Shaping a minibinder against a bacterial acyl-CoA thioesterase

We begin with a 67-residue minibinder, two helices joined by a short loop, which has no reliably modelled position on its target, a bacterial acyl-CoA thioesterase. Every structure and binding outcome here is a prediction, with no experimental affinity measurement behind it.

The target sequence is: MKKTTKQASQRSPAERPDRTGPAADAFPRDQIPSIRRVMMPRDTNAFGTIFGGVILSEIDLAAAVEAHRHHAGRLVTVAMDGVVFRAPVHVGDCVSFYTETLRVGRTSVRVKIRVWAEARFSTGKEVFVTEAEATMVAVNESGEKVPLRPKGR

The starting binder is: SEELYEVIQRVRERFKAEMQEKMEEFIEEGEEEGEDEEDTVLKFNSDVSFKSFKKYKAELERELAKV

All substitutions are in the binder, and each mutant is compared with the parent, meaning the best design so far.

We first change glutamate 13 to alanine. What this does to predicted binding is strengthen it, and the mutant becomes the parent. Ala13 makes no lasting contact with the target, so any benefit is probably indirect. Alanine favors helices and may steady the first one.

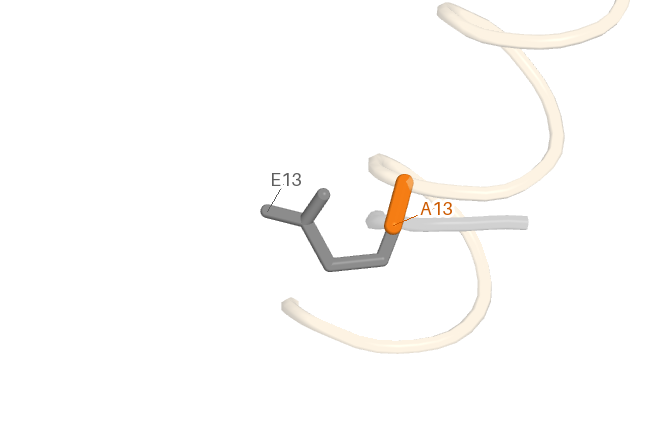
Glutamate 13 to alanine, with the old side chain gray and the new one orange; target residues, blue in these close-ups, are too distant to appear. Dashes in these pictures mark polar contacts in a single prediction; the description keeps to bonds found in a majority of the models.

Next come glutamine 20 to glutamate, glutamate 28 to alanine and glutamate 33 to asparagine. The outcome is a large loss of predicted binding, and the binder can no longer be placed reliably. In the parent, Gln20 rests against the target's Phe51, Glu28 grazes its Lys3, and Glu33 has no regular partner. A charge beside that aromatic ring may be costly, though we cannot separate the three effects.

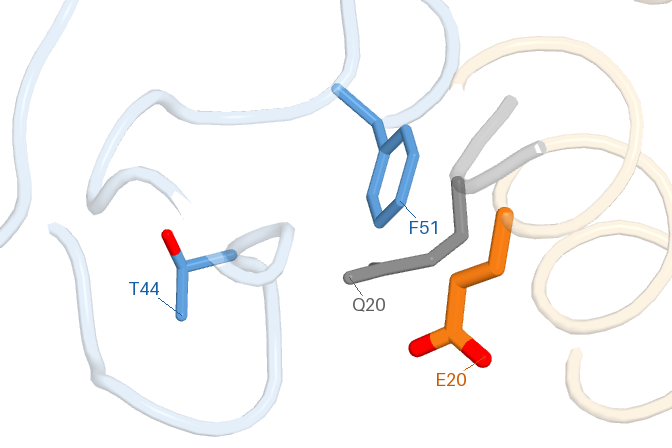
Glutamine 20 to glutamate, beside the target's Thr44 and Phe51.

Changing glutamate 29 to arginine, valine 41 to threonine and valine 48 to glutamate disfavors predicted binding and leaves the pose uncertain. The parent's Glu29 forms a salt bridge with the target's Arg11, which an arginine would repel. Val41 lies against the target's Phe47, where threonine would bring a polar hydroxyl, while Val48 only brushes the target's Gln10.

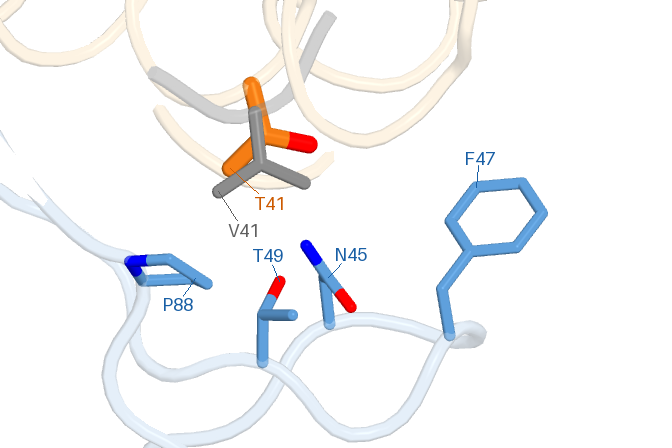
Valine 41 to threonine, with the target's Asn45, Phe47, Thr49 and Pro88.

Now take isoleucine 27 to glycine, serine 49 to asparagine and phenylalanine 53 to valine. Benchmarked against the parent, this mutant ranks far lower for predicted binding, with no dependable pose. Ile27 had covered the target's Phe47, Ser49 its Gly52, and Phe53 its Leu56, Ser57 and Met80. Two hydrophobic side chains shrink at once, and glycine may also loosen the helix.

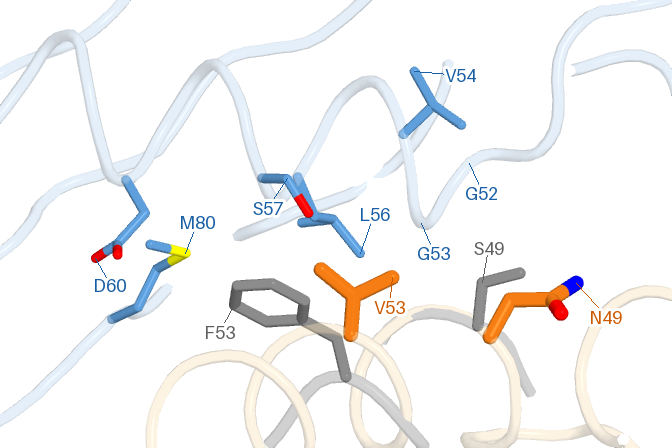
Phenylalanine 53 to valine and serine 49 to asparagine, overlaid on the parent's pose near the target's Gly52, Leu56, Ser57 and Met80.

Changing arginine 12 to tryptophan and serine 49 to leucine greatly helps predicted binding, and both are carried forward. Arg12 had no stable contact, whereas Trp12 lies across the target's Phe51, Gly53 and Val54. Leu49 extends serine's contact with the target's Gly52 to Phe51, Gly53 and Leu56. Glycines leave backbone exposed, and large nonpolar side chains plausibly cover it well. The binder's Phe15 and Lys16 also settle against that Phe51, although its Asn45 loses a hydrogen bond to the target's Gly52.

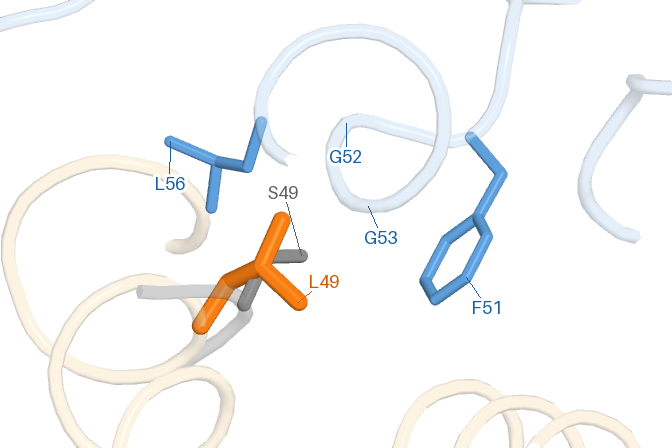
Serine 49 to leucine, with the target's Phe51, Gly52, Gly53 and Leu56.

Then we have methionine 23 to glutamine, alone. What it does to predicted binding is weaken it sharply, leaving no trustworthy pose. Met23 sits against the target's Asn45 and Phe47. Glutamine is about as long but ends in a polar amide, so this spot appears to need the nonpolar character of methionine.

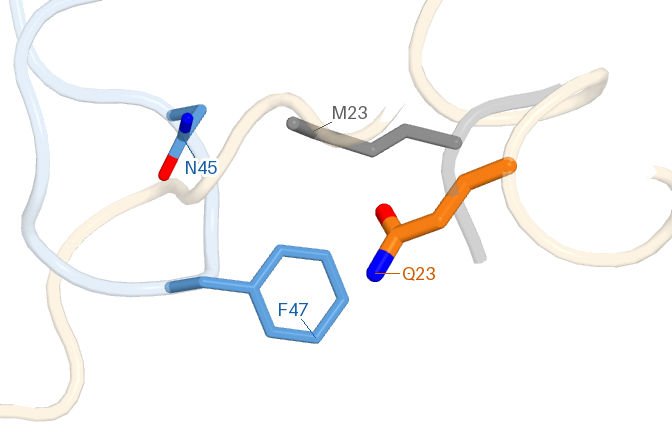
Methionine 23 to glutamine, overlaid on the parent's pose beside the target's Asn45 and Phe47.

The next mutant combines valine 41 to isoleucine, lysine 43 to arginine, phenylalanine 50 to serine and lysine 51 to glutamine. The outcome is a gain in predicted binding, giving us a new parent. Ile41 reaches the target's Phe47, where valine in this parent only skims Thr49. Arg43 gives up lysine's contacts, including an unfavorable approach to the target's Arg11. Ser50 keeps the target's Val83 but releases Leu56 and Met80, and position 51 touches nothing consistently. The binder's Phe53 also gains the target's Asp60. With contacts both won and lost, no single substitution can take the credit.

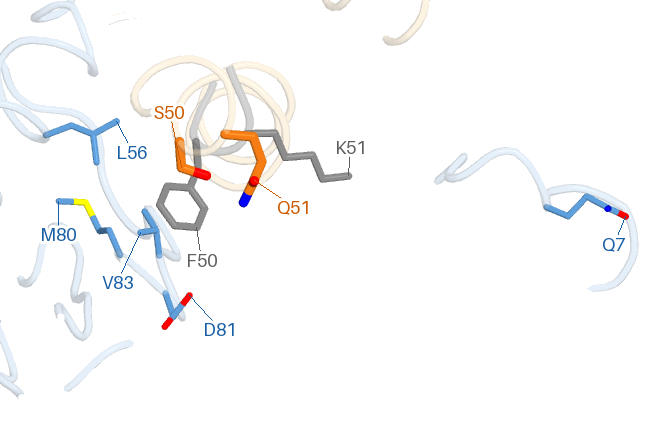
Phenylalanine 50 to serine and lysine 51 to glutamine, with the target's Leu56, Met80, Asp81 and Val83.

Changing tyrosine 5 to arginine, lysine 16 to leucine, glutamate 33 to lysine and asparagine 45 to aspartate strongly disfavors predicted binding. Leu16 still meets the target's Phe51 but loses lysine's hydrogen bonds to the backbone of its Arg42 and Thr44. Asp45 stays against the target's Phe85, now putting a charge by the ring. Positions 5 and 33 have no consistent contacts before or after, and the cause remains open.

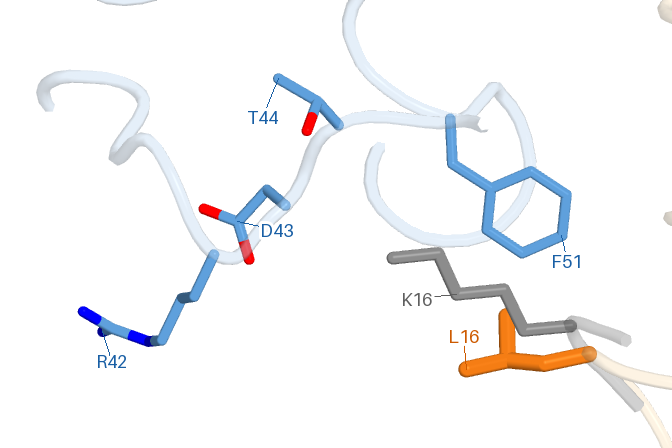
Lysine 16 to leucine, with the target's Arg42, Asp43, Thr44 and Phe51.

Consider glutamate 24 to leucine, glutamate 31 to lysine and serine 50 to valine. Against the parent, this mutant ranks higher for predicted binding and replaces it. Leu24 keeps glutamate's contact with the target's Phe47 while offering a nonpolar surface. Val50 spans the target's Leu56 and Val83, where serine reached only Val83, and Lys31 just grazes the target's Lys6. Elsewhere, the binder's Lys54 gains a hydrogen bond to the target's Met80 backbone, and Phe53 leaves the target's Asp60. Better hydrophobic matching is a reasonable reading.

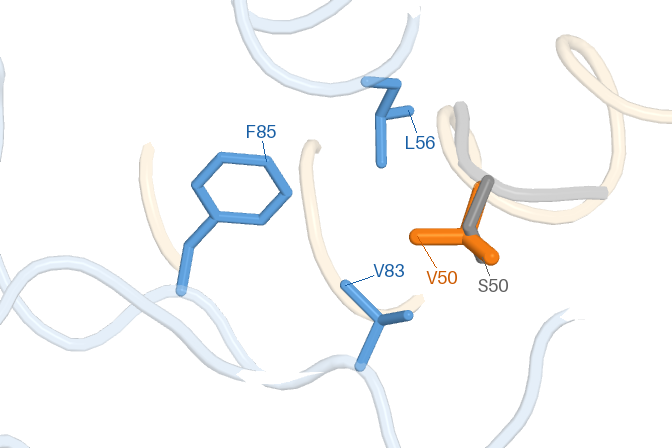
Serine 50 to valine, with the target's Leu56, Val83 and Phe85.

Changing tryptophan 12 to tyrosine and glycine 34 to phenylalanine badly hurts predicted binding, and the pose becomes unreliable. Tyrosine's smaller ring may not cover the target's Phe51, Gly53 and Val54 as tryptophan does. Gly34 has no regular target contact, but it sits in the binder's loop, which may need its flexibility.

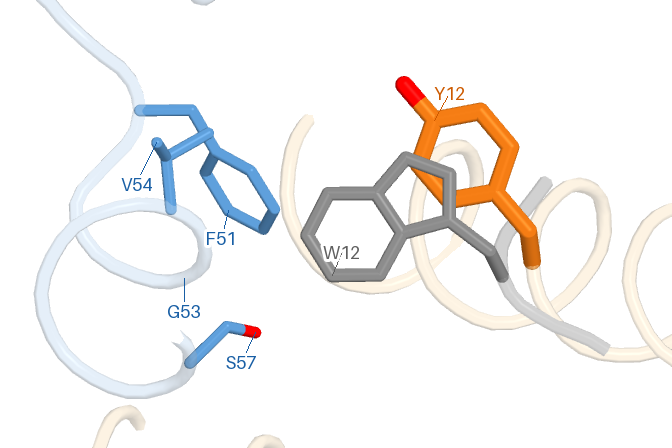
Tryptophan 12 to tyrosine, overlaid on the parent's pose near the target's Phe51, Gly53 and Val54.

Next is arginine 43 to glutamate. What it does to predicted binding is leave it about as it is, so the parent stays. Arginine only brushes the target's Pro17, while glutamate rests on it and forms a salt bridge with the target's Arg11. An exposed ion pair competes with water, which may be why it adds so little.

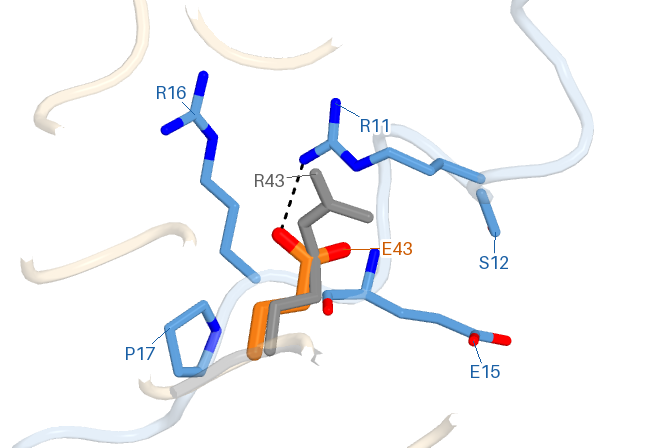
Arginine 43 to glutamate, with the target's Arg11, Glu15, Arg16 and Pro17.

We move to glutamate 38 to phenylalanine with valine 50 to isoleucine. The outcome is a loss of predicted binding. Phe38 retains the target's Pro88 but loses glutamate's packing and salt bridge with its Arg19. Ile50 keeps the target's Val83 and trades Leu56 for Phe85. Contacts around the target's Phe47 also rearrange, with the binder's Leu24 slipping off, so the cost may extend beyond the salt bridge.

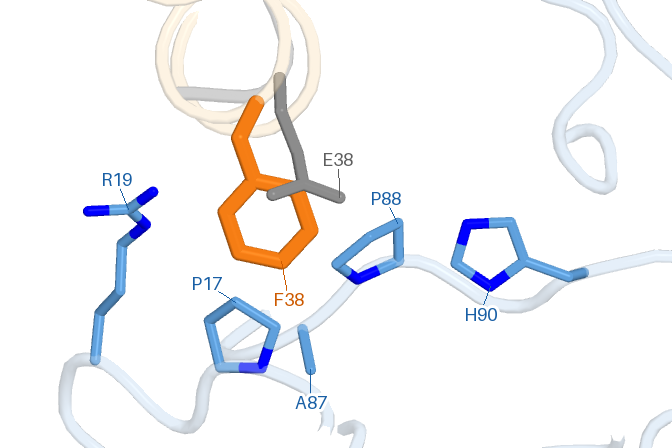
Glutamate 38 to phenylalanine, with the target's Pro17, Arg19 and Pro88.

Within the binding region, changing glutamate 33 to tyrosine and glutamate 38 to aspartate heavily disfavors predicted binding, and no clear pose remains. In this parent, Glu33 pairs with the target's Arg11 and Glu38 with its Arg19. Tyrosine removes one charge. Aspartate keeps the other but is a carbon shorter, perhaps too short to serve both Arg19 and Pro88 on the target.

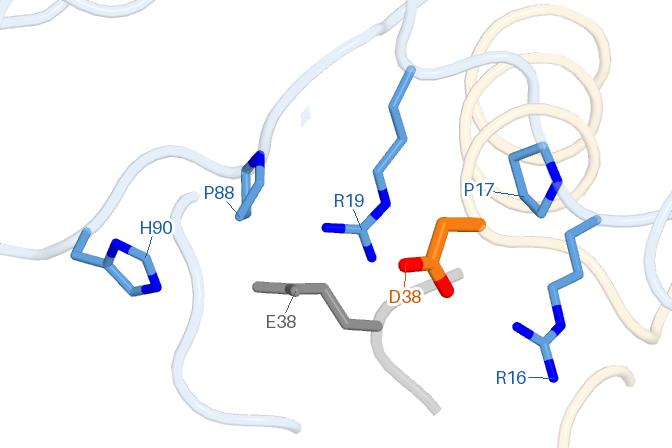
Glutamate 38 to aspartate, overlaid on the parent's pose near the target's Pro17, Arg19 and Pro88.

Now pair tryptophan 12 to tyrosine with leucine 42 to histidine. Compared with the parent, this mutant ranks far lower for predicted binding. Tyr12 holds the target's Phe51 but misses Gly53 and Val54. Leu42 had nestled among the target's Pro17, Arg19 and the stretch from Phe85 to Pro88. His42 keeps only Arg19 and Phe85 there, though it adds a hydrogen bond to the Phe85 backbone. Both positions lose coverage, and the binder's Glu38 loses its salt bridge.

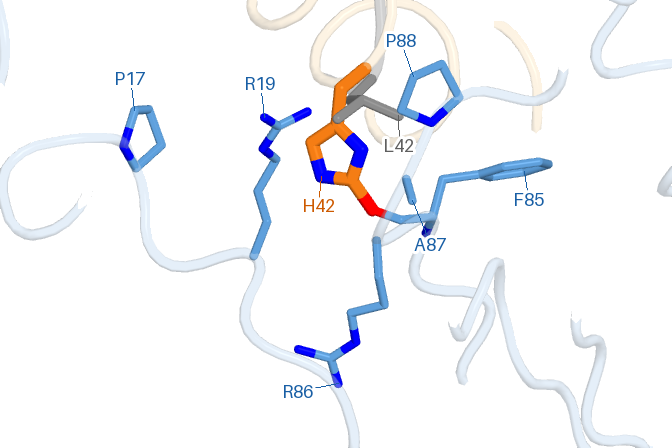
Leucine 42 to histidine, with the target's Pro17, Arg19 and Phe85 through Pro88.

Changing aspartate 39 to alanine and lysine 54 to leucine is roughly neutral for predicted binding, and we keep the parent. Ala39 gives up contact with the target's Pro17 and a salt bridge to its Arg19, while Leu54 loses the hydrogen bond to the target's Met80 backbone. New contacts may compensate, including a salt bridge from the binder's Asp36 to the target's Arg16.

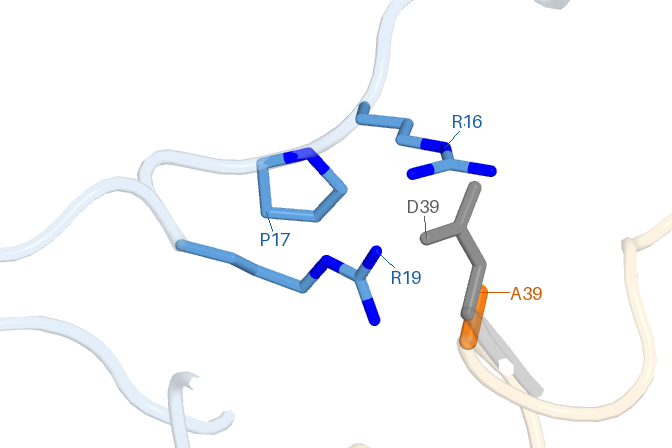
Aspartate 39 to alanine, with the target's Arg16, Pro17 and Arg19.

Here we change isoleucine 41 to valine and leucine 42 to serine. What the pair does to predicted binding is weaken it. Val41 still touches the target's Phe47, but Ser42 retains only the target's Phe85 from leucine's broad footprint, and the binder's Glu38 again parts from the target's Arg19. Together with the histidine mutant, this suggests that position 42 needs nonpolar bulk.

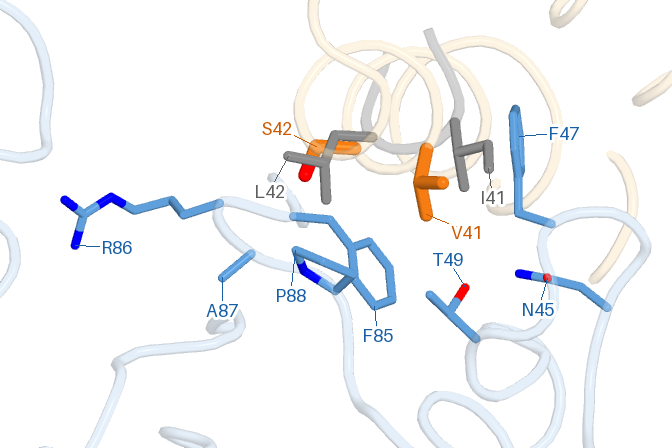
Leucine 42 to serine and isoleucine 41 to valine, with the target's Phe47 and Phe85 through Pro88.

Then come lysine 16 to serine and glutamate 35 to methionine. The outcome is no real change in predicted binding, and neither is retained. Ser16 loses the hydrogen bond to the target's Thr44 backbone and hardly reaches its Phe51. Met35, like glutamate, only skims the target around Glu15 and Pro17, while the binder's Arg43 gains contact nearby. So lysine looks dispensable here, and its loss alone may not explain the earlier Leu16 mutant.

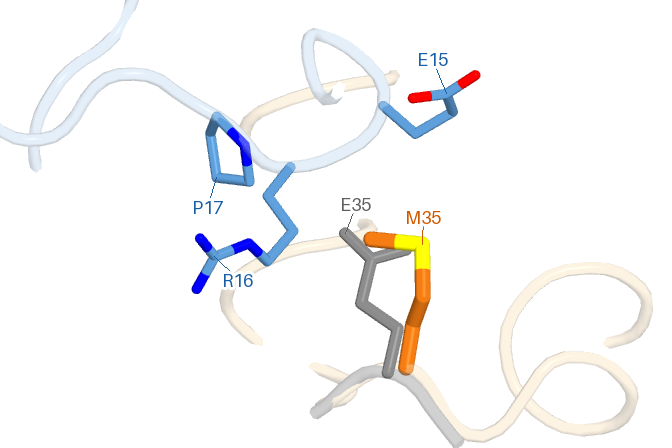
Glutamate 35 to methionine, with the target's Glu15, Arg16 and Pro17.

Within the binding region, changing methionine 19 to glutamine and isoleucine 27 to valine favors predicted binding, and this becomes the parent. The partners stay the same: the target's Phe51 for position 19 and its Phe47 for position 27. The binder's Glu37 now also reaches that Phe47, and Phe53 regains the target's Asp60. A small adjustment of fit is possible, but the direct contacts do not explain the gain.

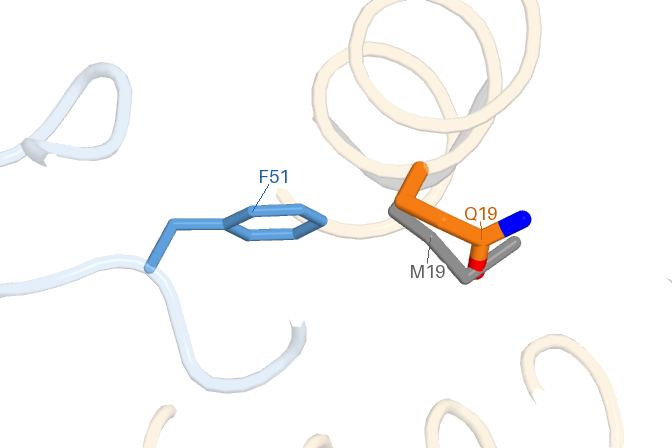
Methionine 19 to glutamine, beside the target's Phe51.

Now combine valine 27 to isoleucine, glutamate 35 to valine, asparagine 45 to glutamine and phenylalanine 53 to isoleucine. Benchmarked against the parent, this mutant ranks far lower for predicted binding. Ile27 still meets the target's Phe47, and Gln45 adds a hydrogen bond to its Gly52 backbone. But Val35 loses the salt bridge this parent makes to the target's Arg11, and Ile53 keeps the target's Leu56 while dropping Ser57 and Asp60. The binder's Lys54 also leaves the target's Met80. Those losses probably outweigh the new bond.

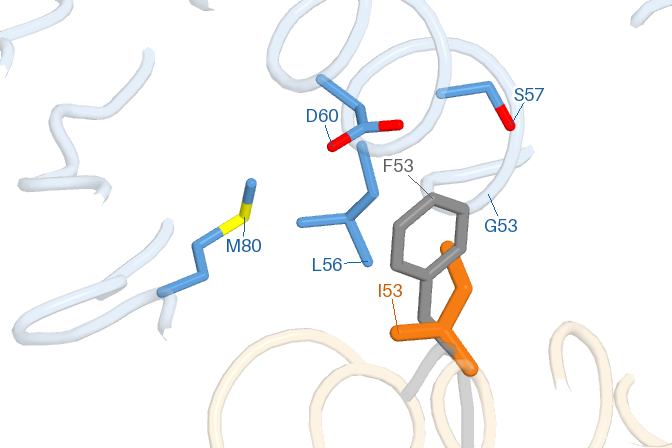
Phenylalanine 53 to isoleucine, with the target's Leu56, Ser57, Asp60 and Met80.

The best design overall is therefore the mutant that introduced Gln19 and Val27. It ranks far above the start for predicted binding and has a confidently modelled interface. Relative to the start, it carries Trp12, Ala13, Gln19, Leu24, Val27, Lys31, Ile41, Arg43, Leu49, Val50 and Gln51.

Its sequence is: SEELYEVIQRVWARFKAEQQEKMLEFVEEGKEEGEDEEDTILRFNSDVLVQSFKKYKAELERELAKV

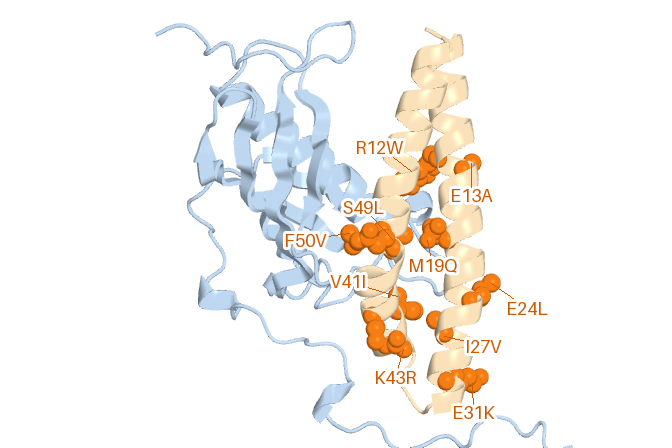
The whole final complex, with the target pale blue, the binder pale orange and side chains that differ from the start as orange spheres.

So what does this target want? The predictions favor nonpolar cover for two phenylalanines in a target loop. Around its Phe51 and the adjoining glycines, the binder supplies a large ring at Trp12, along with Phe15 and Leu49. Around its Phe47, the binder supplies Met23, Leu24, Val27 and Ile41. Further along the binder's second helix, the predictions favor leucine at 42 against the target's Pro17 and Phe85 loop, compact valine at 50 between its Leu56 and Val83, and phenylalanine at 53 across its Leu56, Ser57 and Asp60.

At the edge, they favor acidic side chains facing the target's arginines, particularly the binder's Glu38 toward Arg19, and probably Glu33 and Glu35 toward Arg11. The charges at binder positions 16, 39, 43 and 54 look more negotiable.

The predictions argue against polar replacements at binder positions 23 and 42, smaller side chains at 12 and 53, and trading broad packing for one hydrogen bond. The case for Met23 is the most direct, since it was tested alone, while most of the rest is inferred from substitutions made together.